The target surface covered by this nanobody is made of helices and loops, with a stretch rich in acidic side chains and a patch of aromatic ones. It belongs to a DUF1896 domain-containing protein from Bacteroidales.

Target sequence: MLEQFLNEHHPDRVNDTSFIVSRAEEALNVYADAIRNGSSHLDAENLASEILYNGLNFSTYDMIMEVLWNEFSDTIPQGLAERLAAILLGNTAVRKAFAQYRTDDGFDSTPEYDLLYTELTGTIRLVIEWNELPVLKARH

Starting nanobody: QVQLQESGGGLVQAGGSLRLSCAASGSISGFKAMTWYRQAPGKQREWVATMRSSGSTRYASSVEGRFTLSRDNAKNTVYLQMNSLKPEDTAVYYCNLFLRFESYWGQGTQVTVSS

Here is the predicted structure of the unmutated complex.
């Protein structure tokens, strides 16, 4: 469950086995404690789920995908957006843009999201133009 | 879970107006964004407009100044007011709700703008 979620929303973390194991163990302990304290299995599963996904509610990958999908649909074939977003996650200029903010849970409900969205749009445009990413540009 | 119902599509003359609605049937507590997309035959799905839970709105450049998002919190409904419609606005319009970690899609409503 967590591994699939990371693959879909945090692909840069899907190979962080230490994080996955530690978070799964913490969620299991929360589940066990809830059952011991008389909670239903459904309530225990909900509590464990909240622990499992804590700090993962904002996704830098999802934000990059949104920018690509919304602002670059006439430049980037939609079938290539996932590959380009994964490349951009590791791009230095893109990472610097994200590093300016506390991108914790709830960041995508703040006014700072709109500032970062605008900056990412410009940053990604320059990365595409500067790097001449031939696998993703109109050389098709 | 959450079901979305789009409405308000139809046939309209160029220069006319339509108001699309996207009504959610379940709780949208904690929603992140409601987005309109459109898709014309043979084209990729195109972003139209997004309203975030903060109330902030963004529009595609092709519709900015002509389309306006609004929300009725009591009805869990987002509206897309479409003015000065052009034949190139002809498409199926889809509503998307991004809620926590999942997207929910409506079935789409056809908008046809005749010249």
């Amino acid at each position: 469950m967590l591994e699939q979620f990371l693959n879909e929303h945090h692909p840069d973390r899907v190979n962080d086995t230490s994080f996955i194991v530690s978070r799964a163990e913490e969620a299991l302990n929360v589940y066990a404690d809830a059952i011991r304290n008389g909670s239903s299995h459904l309530d225990a599963e909900n509590l464990a789920s909240e622990i499992l996904y804590n700090g993962l509610n904002f996704s830098t990958y999802d934000m990059i995908m949104e920018v690509l999908w919304n602002e670059f649909s006439d430049t980037i074939p939609q079938g290539l957006a996932e590959r380009l977003a994964a490349i951009l996650l590791g791009n230095t200029a893109v990472r610097k843009a994200f590093a300016q903010y506390r991108t914790d849970d709830g960041f995508d409900s703040t006014p700072e999201y709109d500032l970062l969205y605008t900056e990412l749009t410009g940053t990604i445009r320059l990365v595409i133009e500067w790097n001449e990413l031939p696998v993703l540009k109109a050389r098709h | 879970q959450v079901q979305l119902q789009e409405s308000g599509g139809g046939l309209v003359q160029a220069g006319g107006s339509l108001r699309l609605s996207c009504a959610a049937s379940g709780s949208i507590s904690g929603f992140k964004a409601m987005t309109w997309y459109r898709q014309a035959p043979g084209k990729q799905r195109e972003w139209v407009a997004t309203m975030r839970s903060s109330g902030s709105t963004r529009y595609a450049s092709s519709v900015e100044g002509r389309f306006t998002l609004s929300r009725d919190n009591a009805k869990n409904t987002v509206y897309l007011q479409m003015n000065s419609l052009k034949p190139e606005d002809t498409a199926v319009y889809y509503c998307n709700l991004f809620l926590r970690f999942e997207s929910y899609w409506g079935q789409g409503t056809q908008v046809t703008v005749s010249s």

Residues are numbered sequentially along each chain, not by an antibody scheme. All structures, and every rise or fall in binding, are computed predictions that no measurement has confirmed. Each trial makes replacements in the current lead, the best nanobody so far, beginning with the starting design.

What happens with K32→N in CDR1 and L99→D and F101→Y in CDR3? Computed binding goes down sharply. In the current lead, K32 forms a salt bridge with target D108 and a hydrogen bond to the backbone of target N57. Binder F101 rests against target F5, Y53 and N57, while L99 has no lasting contact. The variant cannot be placed reliably, so the lost charge pair is only one possible cause.

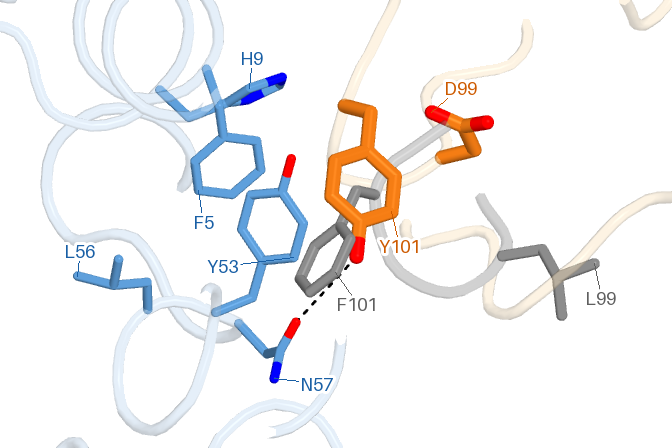
F101→Y and L99→D near target F5, Y53 and N57, with old side chains gray, new ones orange and target residues blue. In every panel, a dashed line is a polar contact in that particular model; only those that persist from model to model count as bonds in the text.

How does the nanobody fare with S56→D and R58→S in CDR2? The pair is predicted to be very damaging. Both original residues hydrogen-bond to target D114, and R58 also pairs with its charge and contacts target Y117 and T118. No dependable complex emerges, but removing a positive charge and adding a negative one beside an aspartate plausibly turns attraction into repulsion.

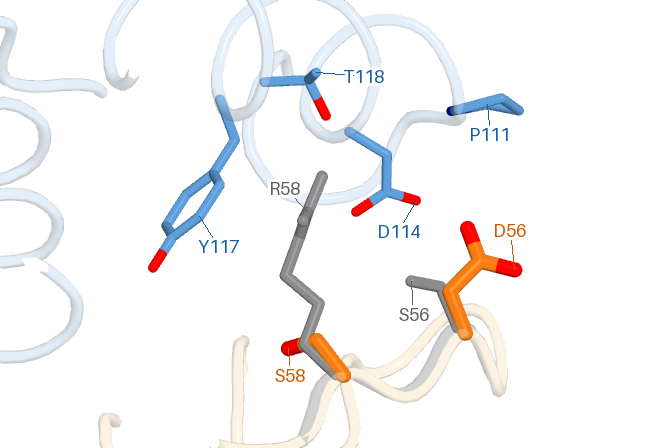
R58→S and S56→D, overlaid on the earlier pose, near target D114, Y117 and T118.

What about S56→Y and R58→K, together with F101→Y? These are predicted to impair binding severely. Lysine keeps the charge facing target D114 but may not reproduce arginine's hydrogen bonds. The tyrosines add bulk beside that aspartate and a hydroxyl by target F5 and Y53. With the variant's position uncertain, the effects cannot be separated.

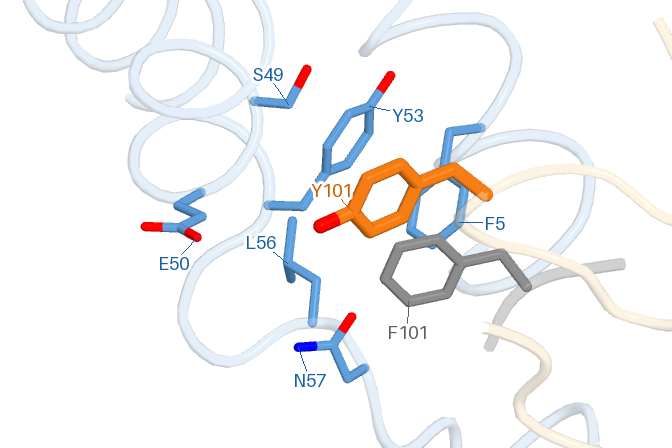
F101→Y near target F5, Y53 and N57.

What follows from K32→N with S56→A? Computed binding drops steeply. Asparagine cannot keep the salt bridge to target D108, and alanine lacks the hydroxyl that bonds to target D114. Loosening the hold on both aspartates could explain the result, though there is no trustworthy model of the new contacts.

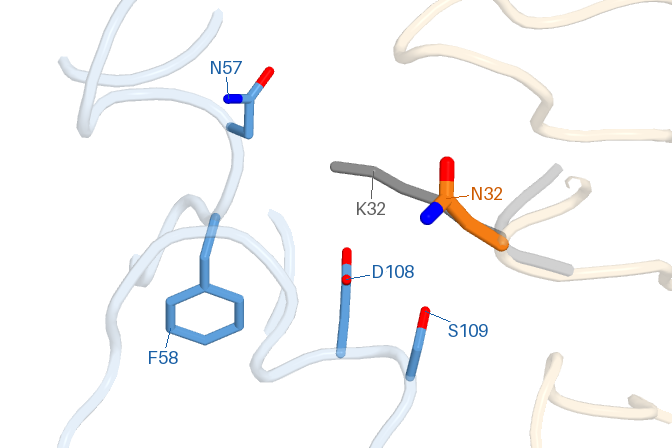
K32→N, overlaid on the earlier pose, near target N57 and D108.

How do R52→M and S54→D in CDR2 affect the design? They are predicted to be highly damaging. Binder R52 forms a salt bridge with target E66, bonds to the backbone of target D108 and lies against target Y113, whereas S54 only grazes target S109. The variant finds no convincing placement, perhaps because both replacements make CDR2 more negative opposite an acidic surface.

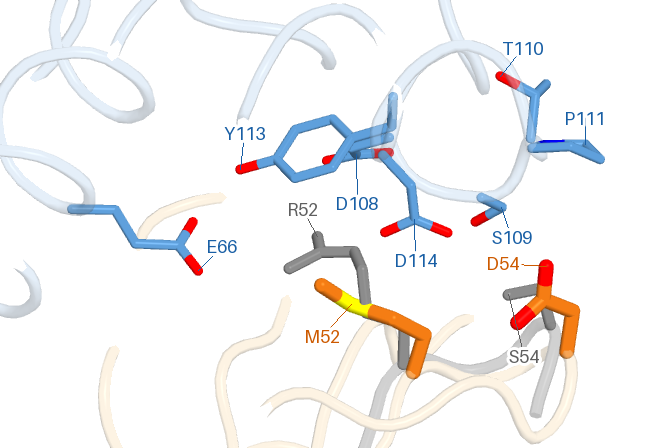
R52→M and S54→D, overlaid on the earlier pose, near target E66, D108 and S109.

What is the effect of R52→G with R58→L? Computed binding goes far down. The arginines pair with target E66 and D114, respectively, and neither new side chain offers a charge or a hydrogen bond. No reliable pose results, which suggests that one or both arginines help to locate the binder.

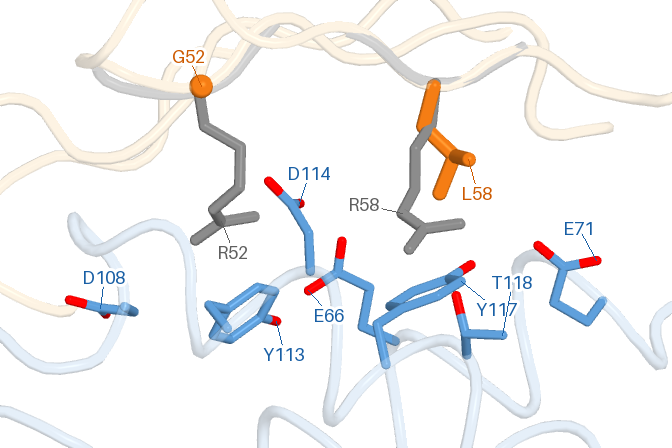
R58→L and R52→G, overlaid on the earlier pose, near target E66, D114 and Y117.

And if R52→N is combined with F101→V? This is predicted to impair binding greatly. Asparagine is neutral and probably too short to take over the link to target E66, while valine offers less surface to target F5 and Y53. Either loss could matter, and the new arrangement is unresolved.

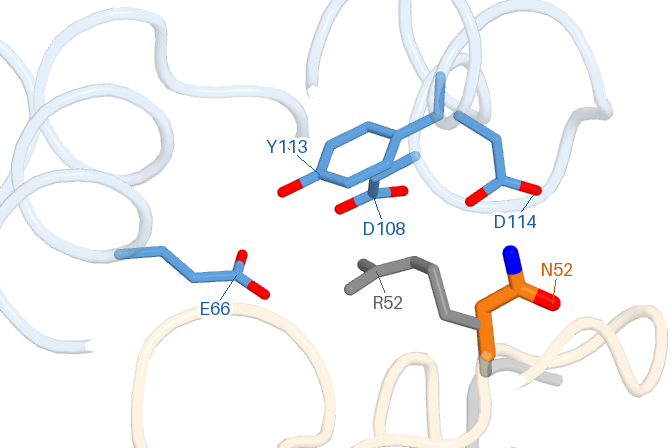
R52→N, overlaid on the earlier pose, near target E66, D108 and Y113.

Where do K32→N, S54→D and E102→G, one in each CDR, take the design? Computed binding falls a long way. Binder E102 has no stable target contact to lose. The other replacements remove the charge partner of target D108 and put an acid near target S109, an apparently poor match for that loop, although the variant's own contacts are unknown.

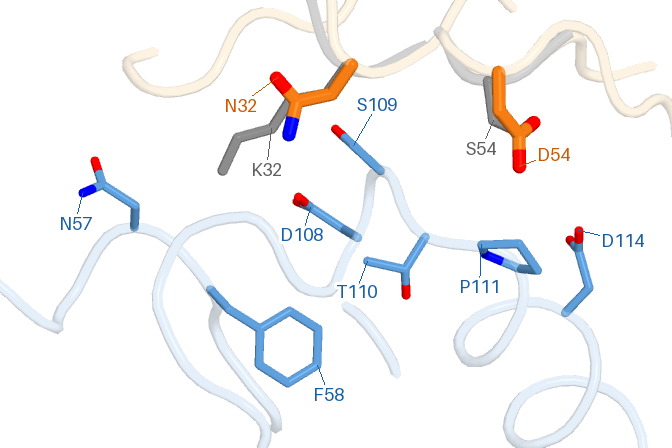
K32→N and S54→D, overlaid on the earlier pose, near target N57, D108 and S109.

What comes of T50→S, R58→S and F101→S? The set is predicted to be severely damaging. Binder T50, in CDR2, only brushes target N70, but R58 pairs with target D114 and F101 covers the aromatic patch. Serine is probably too small for either of those roles, and no credible complex is obtained. The starting design remains the current lead.

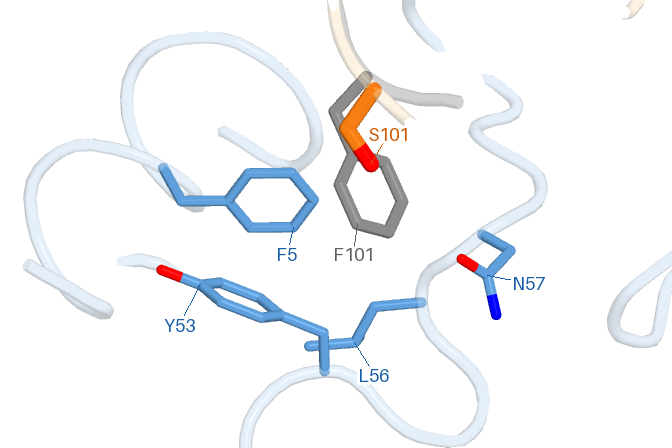
F101→S, overlaid on the earlier pose, near target F5, Y53 and N57.

How does the design respond to S53→T, S54→N and E102→G? Computed binding goes up. Where S54 only skimmed target S109, N54 lies against it and hydrogen-bonds to its backbone, plausibly thanks to the longer, neutral amide. Binder T53 gives up serine's hydrogen bond to that residue, and position 102 still has no steady partner.

Elsewhere, framework Y37 gains a hydrogen bond to target N70, and R52 a salt bridge to target D108. Binder S56 loses its bond to target D114, and F101 its packing with target N57. No single replacement can be credited, and all three are carried forward in the current lead.

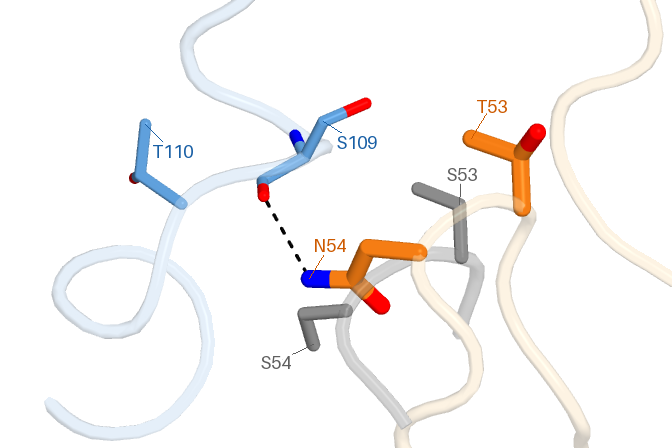
S54→N and S53→T near target S109 and T110.

What do K32→T, R52→M and R100→T do to this lead? They are predicted to impair binding heavily. The first two remove salt bridges to target D108 and E66. Binder R100, in CDR3, lies along target Y53 and N57 and bonds to the latter, a reach threonine probably lacks. The variant has no settled pose, consistent with an acidic site needing positive partners.

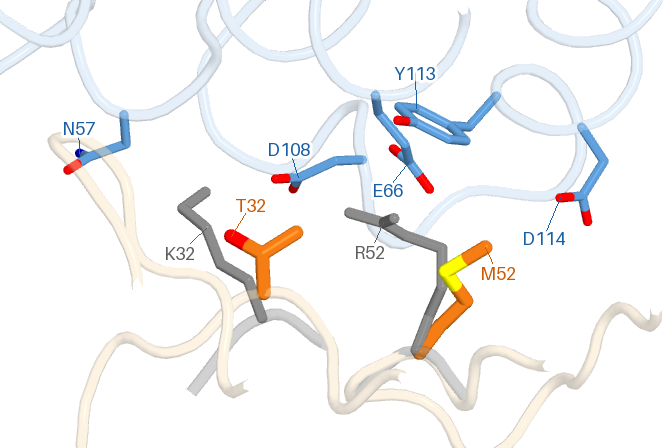
R52→M and K32→T, overlaid on the earlier pose, near target N57, E66 and D108.

What results from F98→K and R100→P in CDR3? Computed binding goes down markedly. Binder F98 rests on target D62, but K98 makes no persistent contact despite its complementary charge. P100 merely brushes target F5, giving up arginine's contacts with target Y53 and N57, and binder R52 loses its salt bridge to target D108. Proline's rigid backbone may also distort the loop.

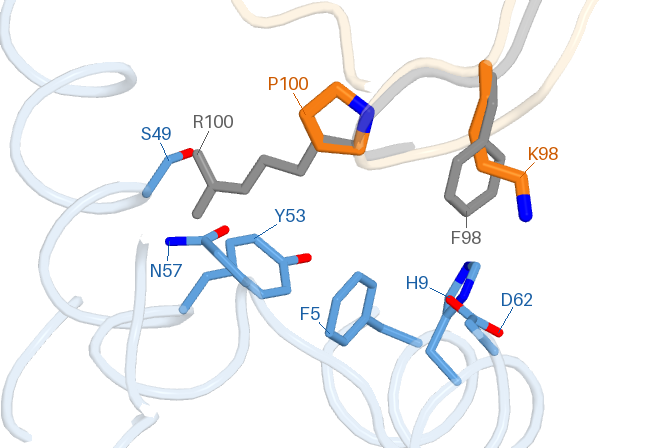
R100→P and F98→K near target F5, Y53, N57 and D62.

How do N54→T, S56→G and R100→K fare? Together they are predicted to be very damaging. Threonine may miss asparagine's bond to the backbone of target S109, glycine drops a light touch on target D114, and lysine may fit target Y53 and N57 less well than arginine. Without a reliable pose, the contacts do not fully explain so large a loss.

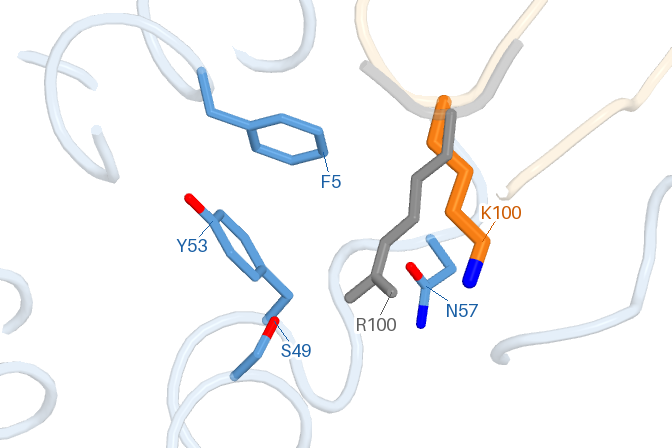
R100→K, overlaid on the earlier pose, near target F5, Y53 and N57.

What happens with F31→L in CDR1 and R100→M? The pair is predicted to improve binding. M100 gives up the hydrogen bond to target N57 but still packs against target Y53 and N57, and now F5 too. Binder S56 regains its bond to target D114. A long, flexible, nonpolar side chain may suit the aromatic patch better than charged arginine and lysine or short threonine and proline. Position 31 has no steady contact before or after, though an indirect contribution is possible. Both replacements join the current lead.

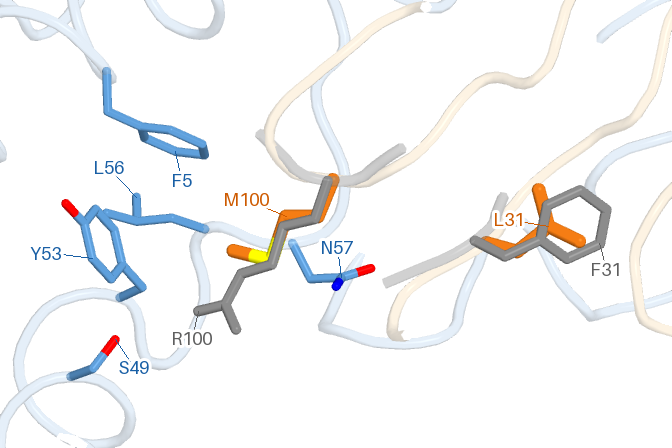
R100→M and F31→L, shown with target F5, Y53 and N57.

What about R52→N, F98→L and F101→W? Computed binding falls sharply. Asparagine forfeits the salt bridges to target E66 and D108, leucine removes the ring lying on target D62, and tryptophan may crowd target F5 and Y53. These remain candidate causes, since the variant cannot be positioned with confidence.

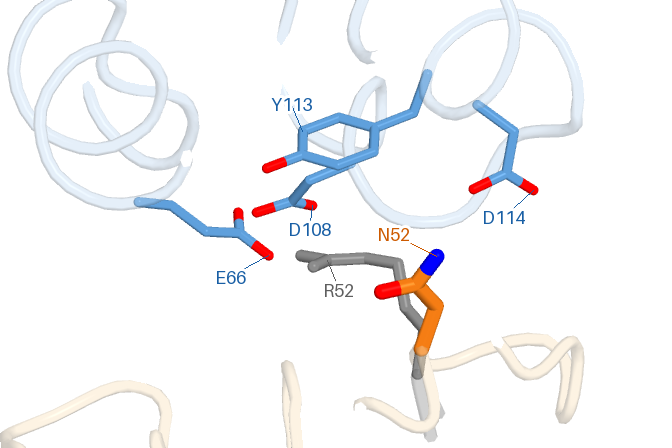
R52→N, overlaid on the earlier pose, near target E66, D108 and Y113.

How do T50→H and R52→H affect the current lead? They are predicted to be strongly damaging. Binder T50 lightly touches target E66 and N70, where a ring may not fit. Histidine, shorter than arginine and mostly neutral, is unlikely to keep the salt bridges to target E66 and D108. The new contacts are undetermined, and neither replacement is kept.

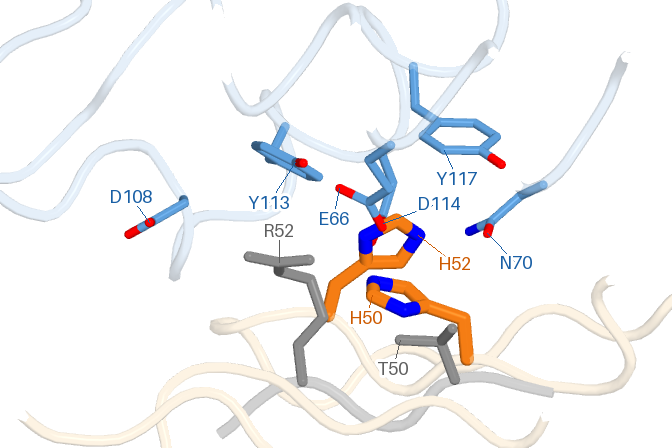
R52→H and T50→H, overlaid on the earlier pose, near target E66, N70 and D108.

The best design overall carries F31→L, S53→T, S54→N, R100→M and E102→G. Its computed binding is far above that of the start, and its interface is predicted with moderate confidence.

Final nanobody: QVQLQESGGGLVQAGGSLRLSCAASGSISGLKAMTWYRQAPGKQREWVATMRTNGSTRYASSVEGRFTLSRDNAKNTVYLQMNSLKPEDTAVYYCNLFLMFGSYWGQGTQVTVSS

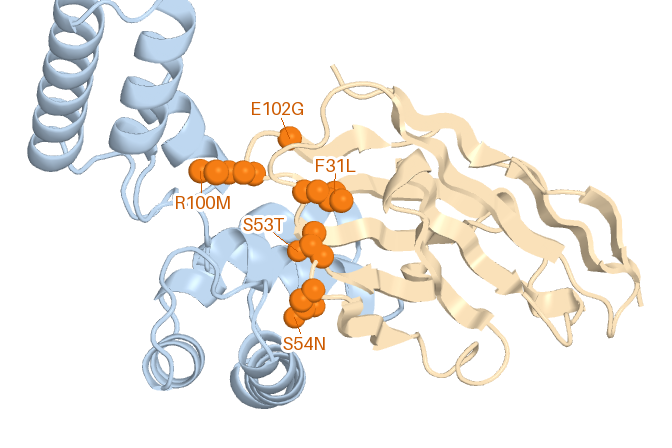
The final complex, with the target pale blue, the binder pale orange and side chains that differ from the start as orange spheres.

Against this target, the predictions favor long, positive side chains facing the acidic stretch: binder K32 at target D108, R52 at target E66 and D108, and R58 at target D114. Beside them they favor neutral hydrogen-bonding groups, with N54 at the backbone of target S109 and S56 at target D114. In CDR3 they favor nonpolar packing, with M100 and F101 on target F5 and Y53, and F98 against target D62. The framework, never varied here, adds Y37 and W47 at target N70, and Q44 and R45 around target Q78.

The predictions argue against replacing binder K32, R52 or R58, adding acids to CDR2, shrinking the CDR3 packing residues or putting proline among them. Because every trial combines replacements, these patterns are better supported than the role of any one residue.